The site on this DUF5071 domain-containing protein from Stenotrophomonas is a mostly helical surface where leucines and small residues lie among acidic, basic and neutral polar side chains. A binder has to cover the greasy parts without stranding a charge or burying a polar group that has no partner. Here the binder is a 116-residue nanobody (VHH), numbered sequentially rather than by an antibody scheme.

Target sequence: MADDELRDAIINGIRTLLLSEPECREGMAQWNSDAATIKRLMMLDRGAVGVPHELWHYLDDVDIRVKDRDYAKAQIEHVEDLIRQWTSCNE

Starting nanobody: EVQLVESGGGLVQAGGSLGLSCSASGLNIALYDLGWYRQAPGKQREFVARITTRGTTNYADTVKGRFTISRDNAKNTVYLQMNSLKPEDTAVYYCSSSILDVYEYWGQGTLVTVSS

Every structure is predicted, and every effect comes from comparing predictions, not from measurement.

In the starting model, the nanobody's CDR1 places N28 against target D34, with a hydrogen bond, and L31 against target T16 and D34. In CDR2, T53 rests on target N12, while R54 sits near the like charge of target R15. CDR3 brings I99, L100, V102 and Y103 to a patch formed by target M1, E5, L6, A9, R40, L41 and L44. All replacements are in the nanobody, and each mutant is compared with the parent, meaning the best design up to that point.

## Mutant 1: L100F

It seems that L100F, when placed in the parent, is unfavorable to predicted binding. The CDR3 leucine lies against target M1, E5, L6 and A9, whereas the phenylalanine mutant cannot be placed on the target with confidence. A rigid ring may suit this surface less well than a branched aliphatic chain, though there are no reliable new contacts to check that against. The starting design remains the parent.

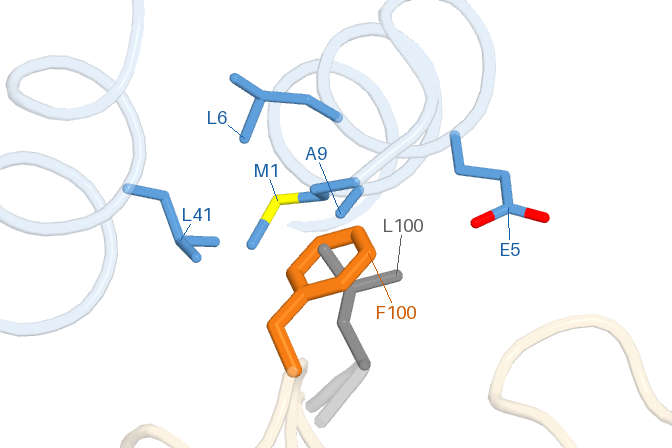
L100F beside target M1, E5, L6, A9 and L41, with the old side chain in gray, the new one in orange and target residues in blue. Each close-up shows one of several predicted models, with close polar atoms joined by dashes; the description keeps to bonds found in a majority of the models.

## Mutant 2: L27T

The L27T variant is a keeper, predicted to bind the target better. Leucine at this CDR1 position makes no consistent contact, while threonine hydrogen-bonds to target D34. The neighboring N28 gives up its earlier hydrogen bond and packing with D34 and bonds to it through the backbone instead. In CDR3, V102 loses touch with target L44.

The gain plausibly comes from trading an idle hydrophobic group for a short polar one, since a hydroxyl is a good partner for a carboxylate. L27T is carried forward.

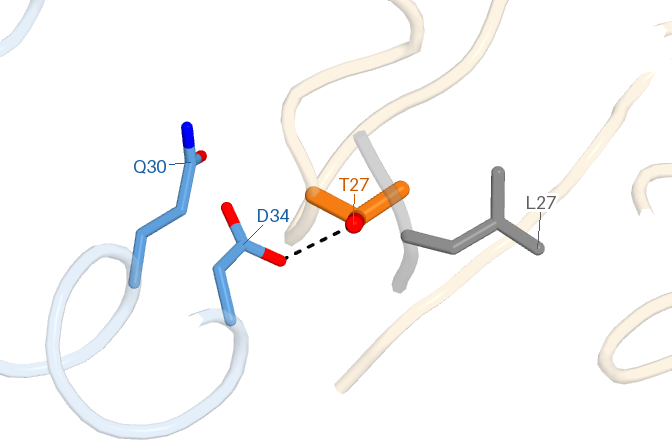
L27T shown with target Q30 and D34.

## Mutant 3: L100F with T27 present

The predicted outcome of L100F for engagement of the target, now in the T27 parent, is a large loss. This time the phenylalanine can be placed. It keeps target E5 and L6 and reaches L41 and L44, but gives up leucine's contacts with M1 and A9. Reaching other hydrophobic residues evidently does not compensate. The ring fares worse in both backgrounds, which suggests that shape matters here as well as greasiness, so L100 stays.

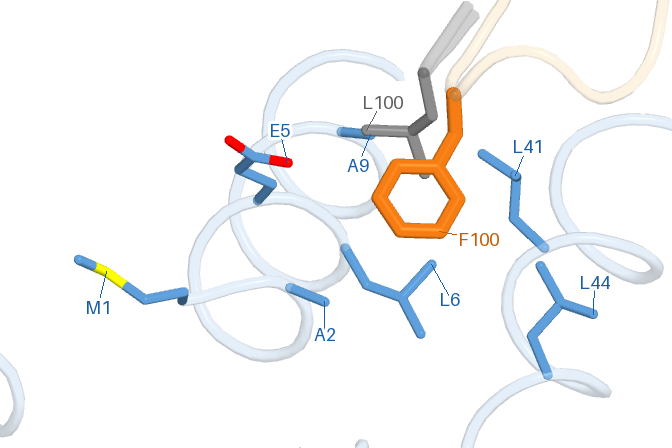
L100F among target M1, A2, E5, L6, A9, L41 and L44.

## Mutant 4: G26T

With G26T in place, modelled binding is weaker than for the parent. The CDR1 glycine only grazes target Q30 and D34, and threonine does no more than graze Q30 and S33. Over in CDR2, T53 loses its contact with target N12. Glycine allows backbone angles that a beta-branched residue resists, so the replacement may disturb the loop and shift how the nanobody sits. G26 is retained.

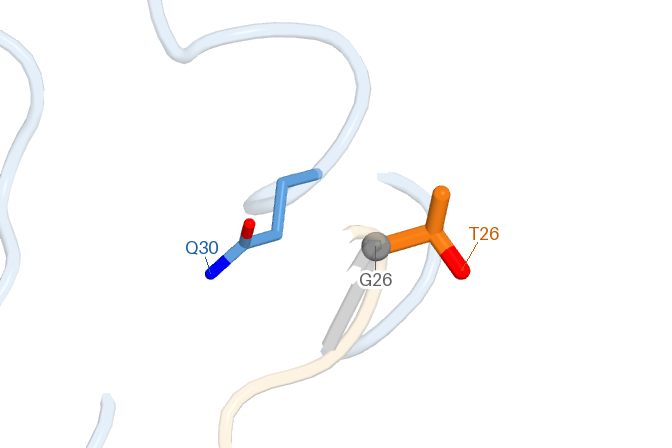
G26T next to target Q30.

## Mutant 5: Y103A

Y103A appears favorable to binding in the predictions. Although this CDR3 tyrosine lies on target R40 and L41 in the starting model, it has no stable contact in the present parent. Alanine itself just brushes target T37. The gains are among its neighbors, as L100 picks up target L41 and V102 picks up target R40 and L44.

A reasonable inference is that removing the bulky ring lets the aliphatic residues of the loop settle onto the helix. The parent now carries L27T+Y103A.

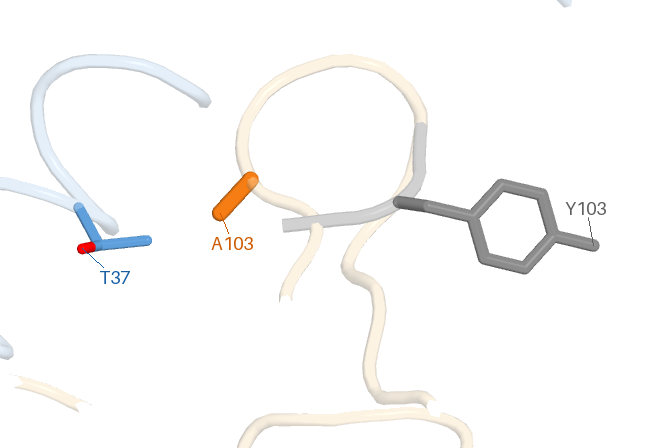
Y103A near target T37, with the old binder laid onto the new pose.

## Mutant 6: L31A

The L31A variant is one to drop, with far worse predicted binding. In the parent, this CDR1 leucine sits against target G13, T16 and D34. With alanine, no trustworthy binding arrangement emerges. A glycine in a helix leaves a shallow hollow that a partner's side chain can fill, and leucine probably does this at G13, where a lone methyl group would fall short.

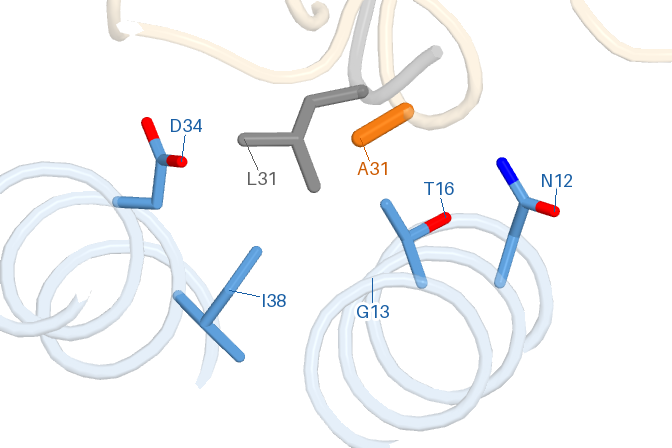
L31A with target N12, G13, T16, D34 and I38.

## Mutant 7: T53V

For engagement of the target, T53V brings no predicted change. Threonine and valine both rest on target N12 from CDR2. They are nearly the same shape, with a methyl in valine where threonine has its hydroxyl, so this contact seems not to depend on the hydroxyl. The parent keeps T53.

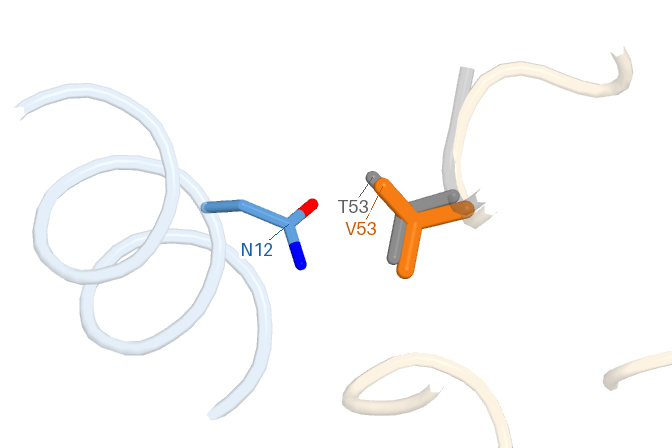
T53V beside target N12.

## Mutant 8: N28S

With N28S in place, computed binding is about the same as for the parent. Asparagine and serine both hydrogen-bond to target D34 through the CDR1 backbone. A main-chain bond can survive a change of side chain, which likely explains why the amide is dispensable. The replacement is not adopted.

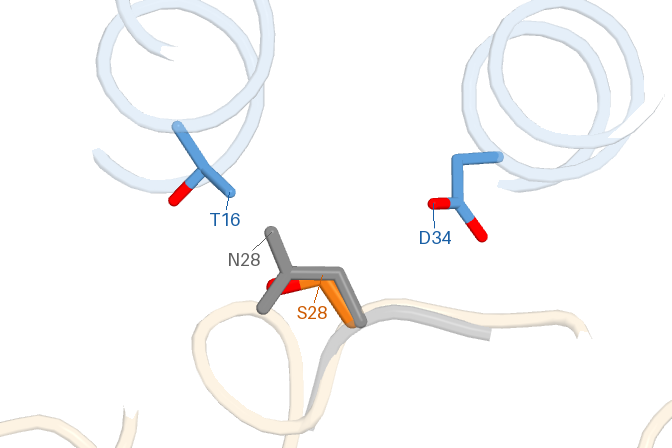
N28S shown with target T16 and D34.

## Mutant 9: V102I

V102I looks inconsequential for predicted binding. The CDR3 valine already lies against target R40, L41 and L44. Isoleucine keeps these contacts, extends to T37 and adds a backbone hydrogen bond to R40. The patch apparently has room for a slightly larger aliphatic group, but the added contacts bring no evident benefit, and V102 stays.

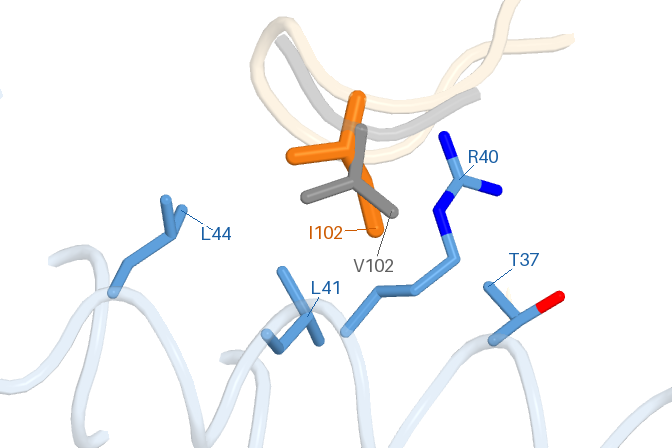
V102I against target T37, R40, L41 and L44.

## Mutant 10: T27K

The T27K variant is dropped, as it is predicted to bind the target worse. Threonine's hydrogen bond to target D34 disappears, and lysine only skims target Q30 and D34. Opposite charges might suggest a salt bridge, but none forms in the model. Neither leucine nor lysine engages D34 from this position as threonine does, which points to a need for a short donor held close to the backbone.

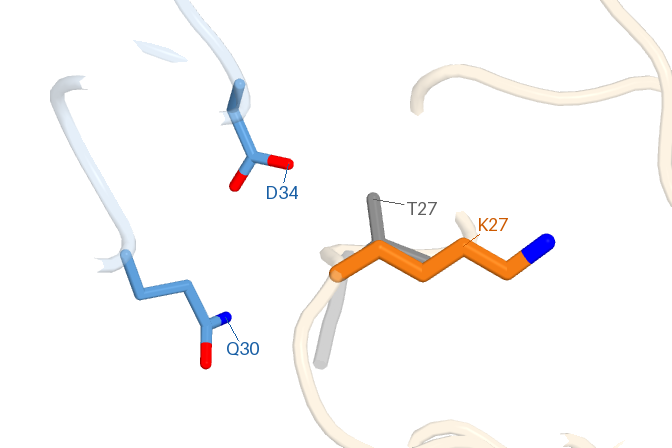
T27K near target Q30 and D34.

## Mutant 11: A30T

The expected outcome of A30T for engagement of the target is no change. The nanobody's A30, in CDR1, makes a backbone hydrogen bond to target N12. Threonine preserves that bond and also leans on target T16. There seems to be space for the larger side chain but little reward for filling it, so the parent keeps alanine.

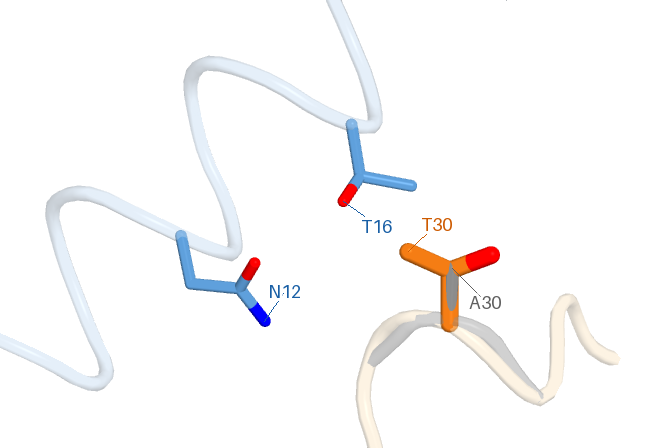
A30T with target N12 and T16.

## Mutant 12: V102R

With V102R in place, predicted binding is weaker than for the parent. Valine's contacts with target R40, L41 and L44 vanish, arginine finds no lasting partner, and the nanobody's L100 also loses target L41. A long cationic side chain is probably a poor match for two leucines flanked by an arginine. Given that isoleucine is tolerated, the position appears to prefer a compact nonpolar group, and valine is kept.

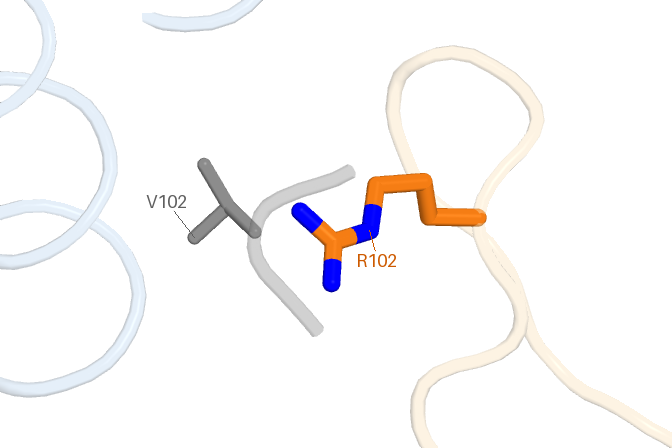
V102R with the old binder laid onto the new pose and no target residue close enough to be drawn.

## Mutant 13: Y32T

Y32T, placed in the parent, seems strongly unfavorable to modelled binding. This CDR1 tyrosine makes only a glancing contact with target T37, yet the threonine mutant has no dependable position on the target. So slight a contact does not explain the loss. The ring may support the nanobody's own loops, though that is conjecture. Y32 stays.

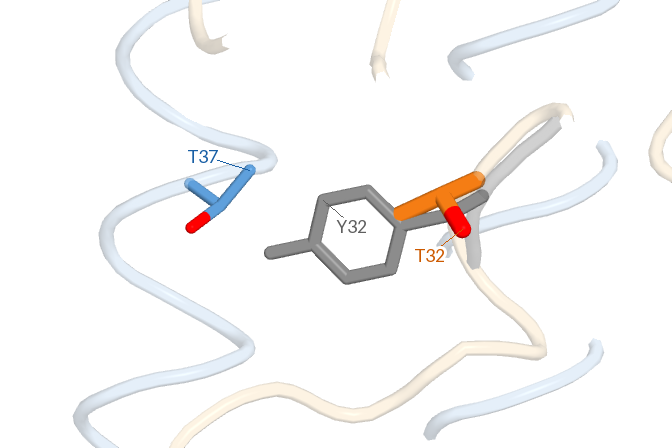
Y32T beside target T37.

## Mutant 14: L31Y

The L31Y variant is another to drop, predicted to bind far worse. Leucine's fit against target G13, T16 and D34 gives way to a complex that cannot be modelled with confidence. Tyrosine is longer, flatter and tipped with a hydroxyl, and may simply not fit. Since shrinking the residue to alanine is also very costly, this spot probably calls for an aliphatic side chain of about leucine's size.

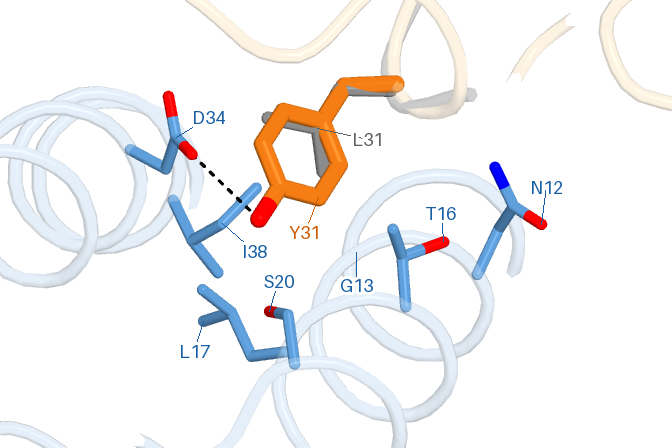
L31Y among target N12, G13, T16, L17, S20, D34 and I38.

## Mutant 15: N28T

The computed effect of N28T on engagement of the target is negligible. Asparagine's backbone hydrogen bond to target D34 is no longer seen, and threonine only lightly touches target T16, Q30 and D34. Together with the serine result, this suggests that position 28 accepts various small polar residues, and that even its backbone bond is not essential in this parent. N28 is retained.

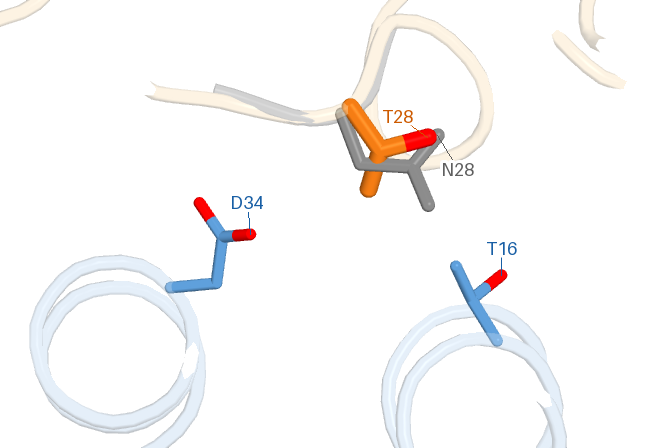
N28T next to target T16 and D34.

## Mutant 16: I99T

With I99T in place, predicted binding is much weaker than for the parent. The CDR3 isoleucine presses on target L41, whereas threonine makes only faint contact with target A9, T37 and L41. The adjacent L100 also loses target E5. Threonine keeps the beta branch but is shorter and more polar, so the likely cost is lost hydrophobic packing on L41. I99 stays.

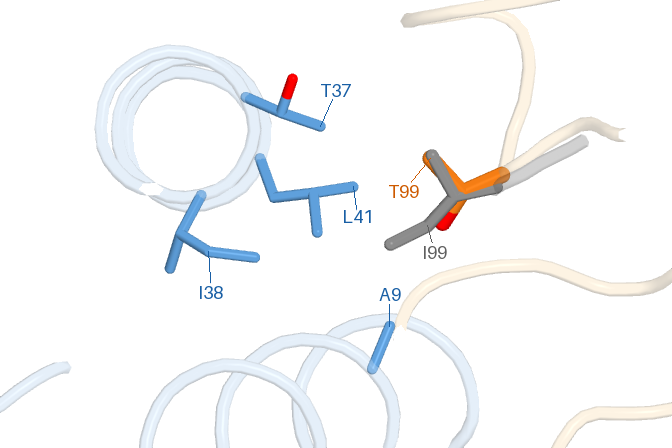
I99T with target A9, T37, I38 and L41.

## The resulting design

The best design overall is L27T+Y103A. It is predicted to bind far better than the starting nanobody, although confidence in its modelled interface is only moderate.

Final nanobody: EVQLVESGGGLVQAGGSLGLSCSASGTNIALYDLGWYRQAPGKQREFVARITTRGTTNYADTVKGRFTISRDNAKNTVYLQMNSLKPEDTAVYYCSSSILDVAEYWGQGTLVTVSS

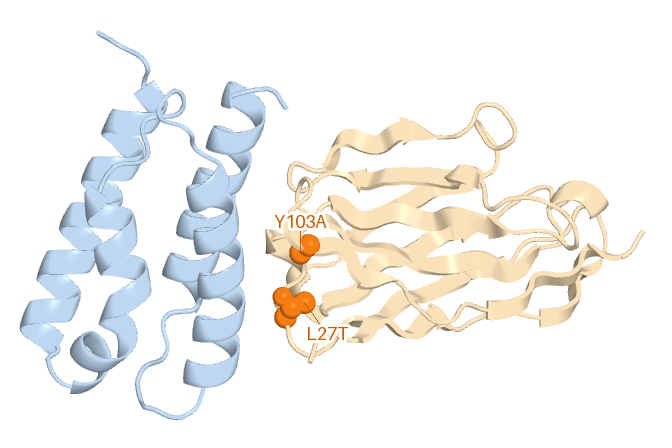
The whole final complex, with the target in pale blue, the binder in pale orange and the side chains that differ from the start as orange spheres.

## What this target wants

The predictions favor a binder that covers the hydrophobic patch around target L41 with aliphatic side chains from CDR3. That means isoleucine at 99 on L41, leucine at 100 across M1, E5, L6, A9 and L41, and valine or isoleucine at 102 on R40, L41 and L44. Alanine is preferred to tyrosine at 103, apparently because it lets these neighbors close in.

In CDR1, they favor leucine at 31 against target G13, T16 and D34, and a short hydrogen-bond donor, threonine, at 27 for target D34. The nanobody's G26 and Y32 are worth preserving even though they hardly meet the target. Binder positions 28, 30 and 53 tolerate the conservative replacements tried, with no predicted gain.

The changes to avoid, by these predictions, are an aromatic ring at 31 or 100, a much smaller side chain at 31 or 32, a shorter polar one at 99, threonine at 26, and a long positive side chain at 27 or 102.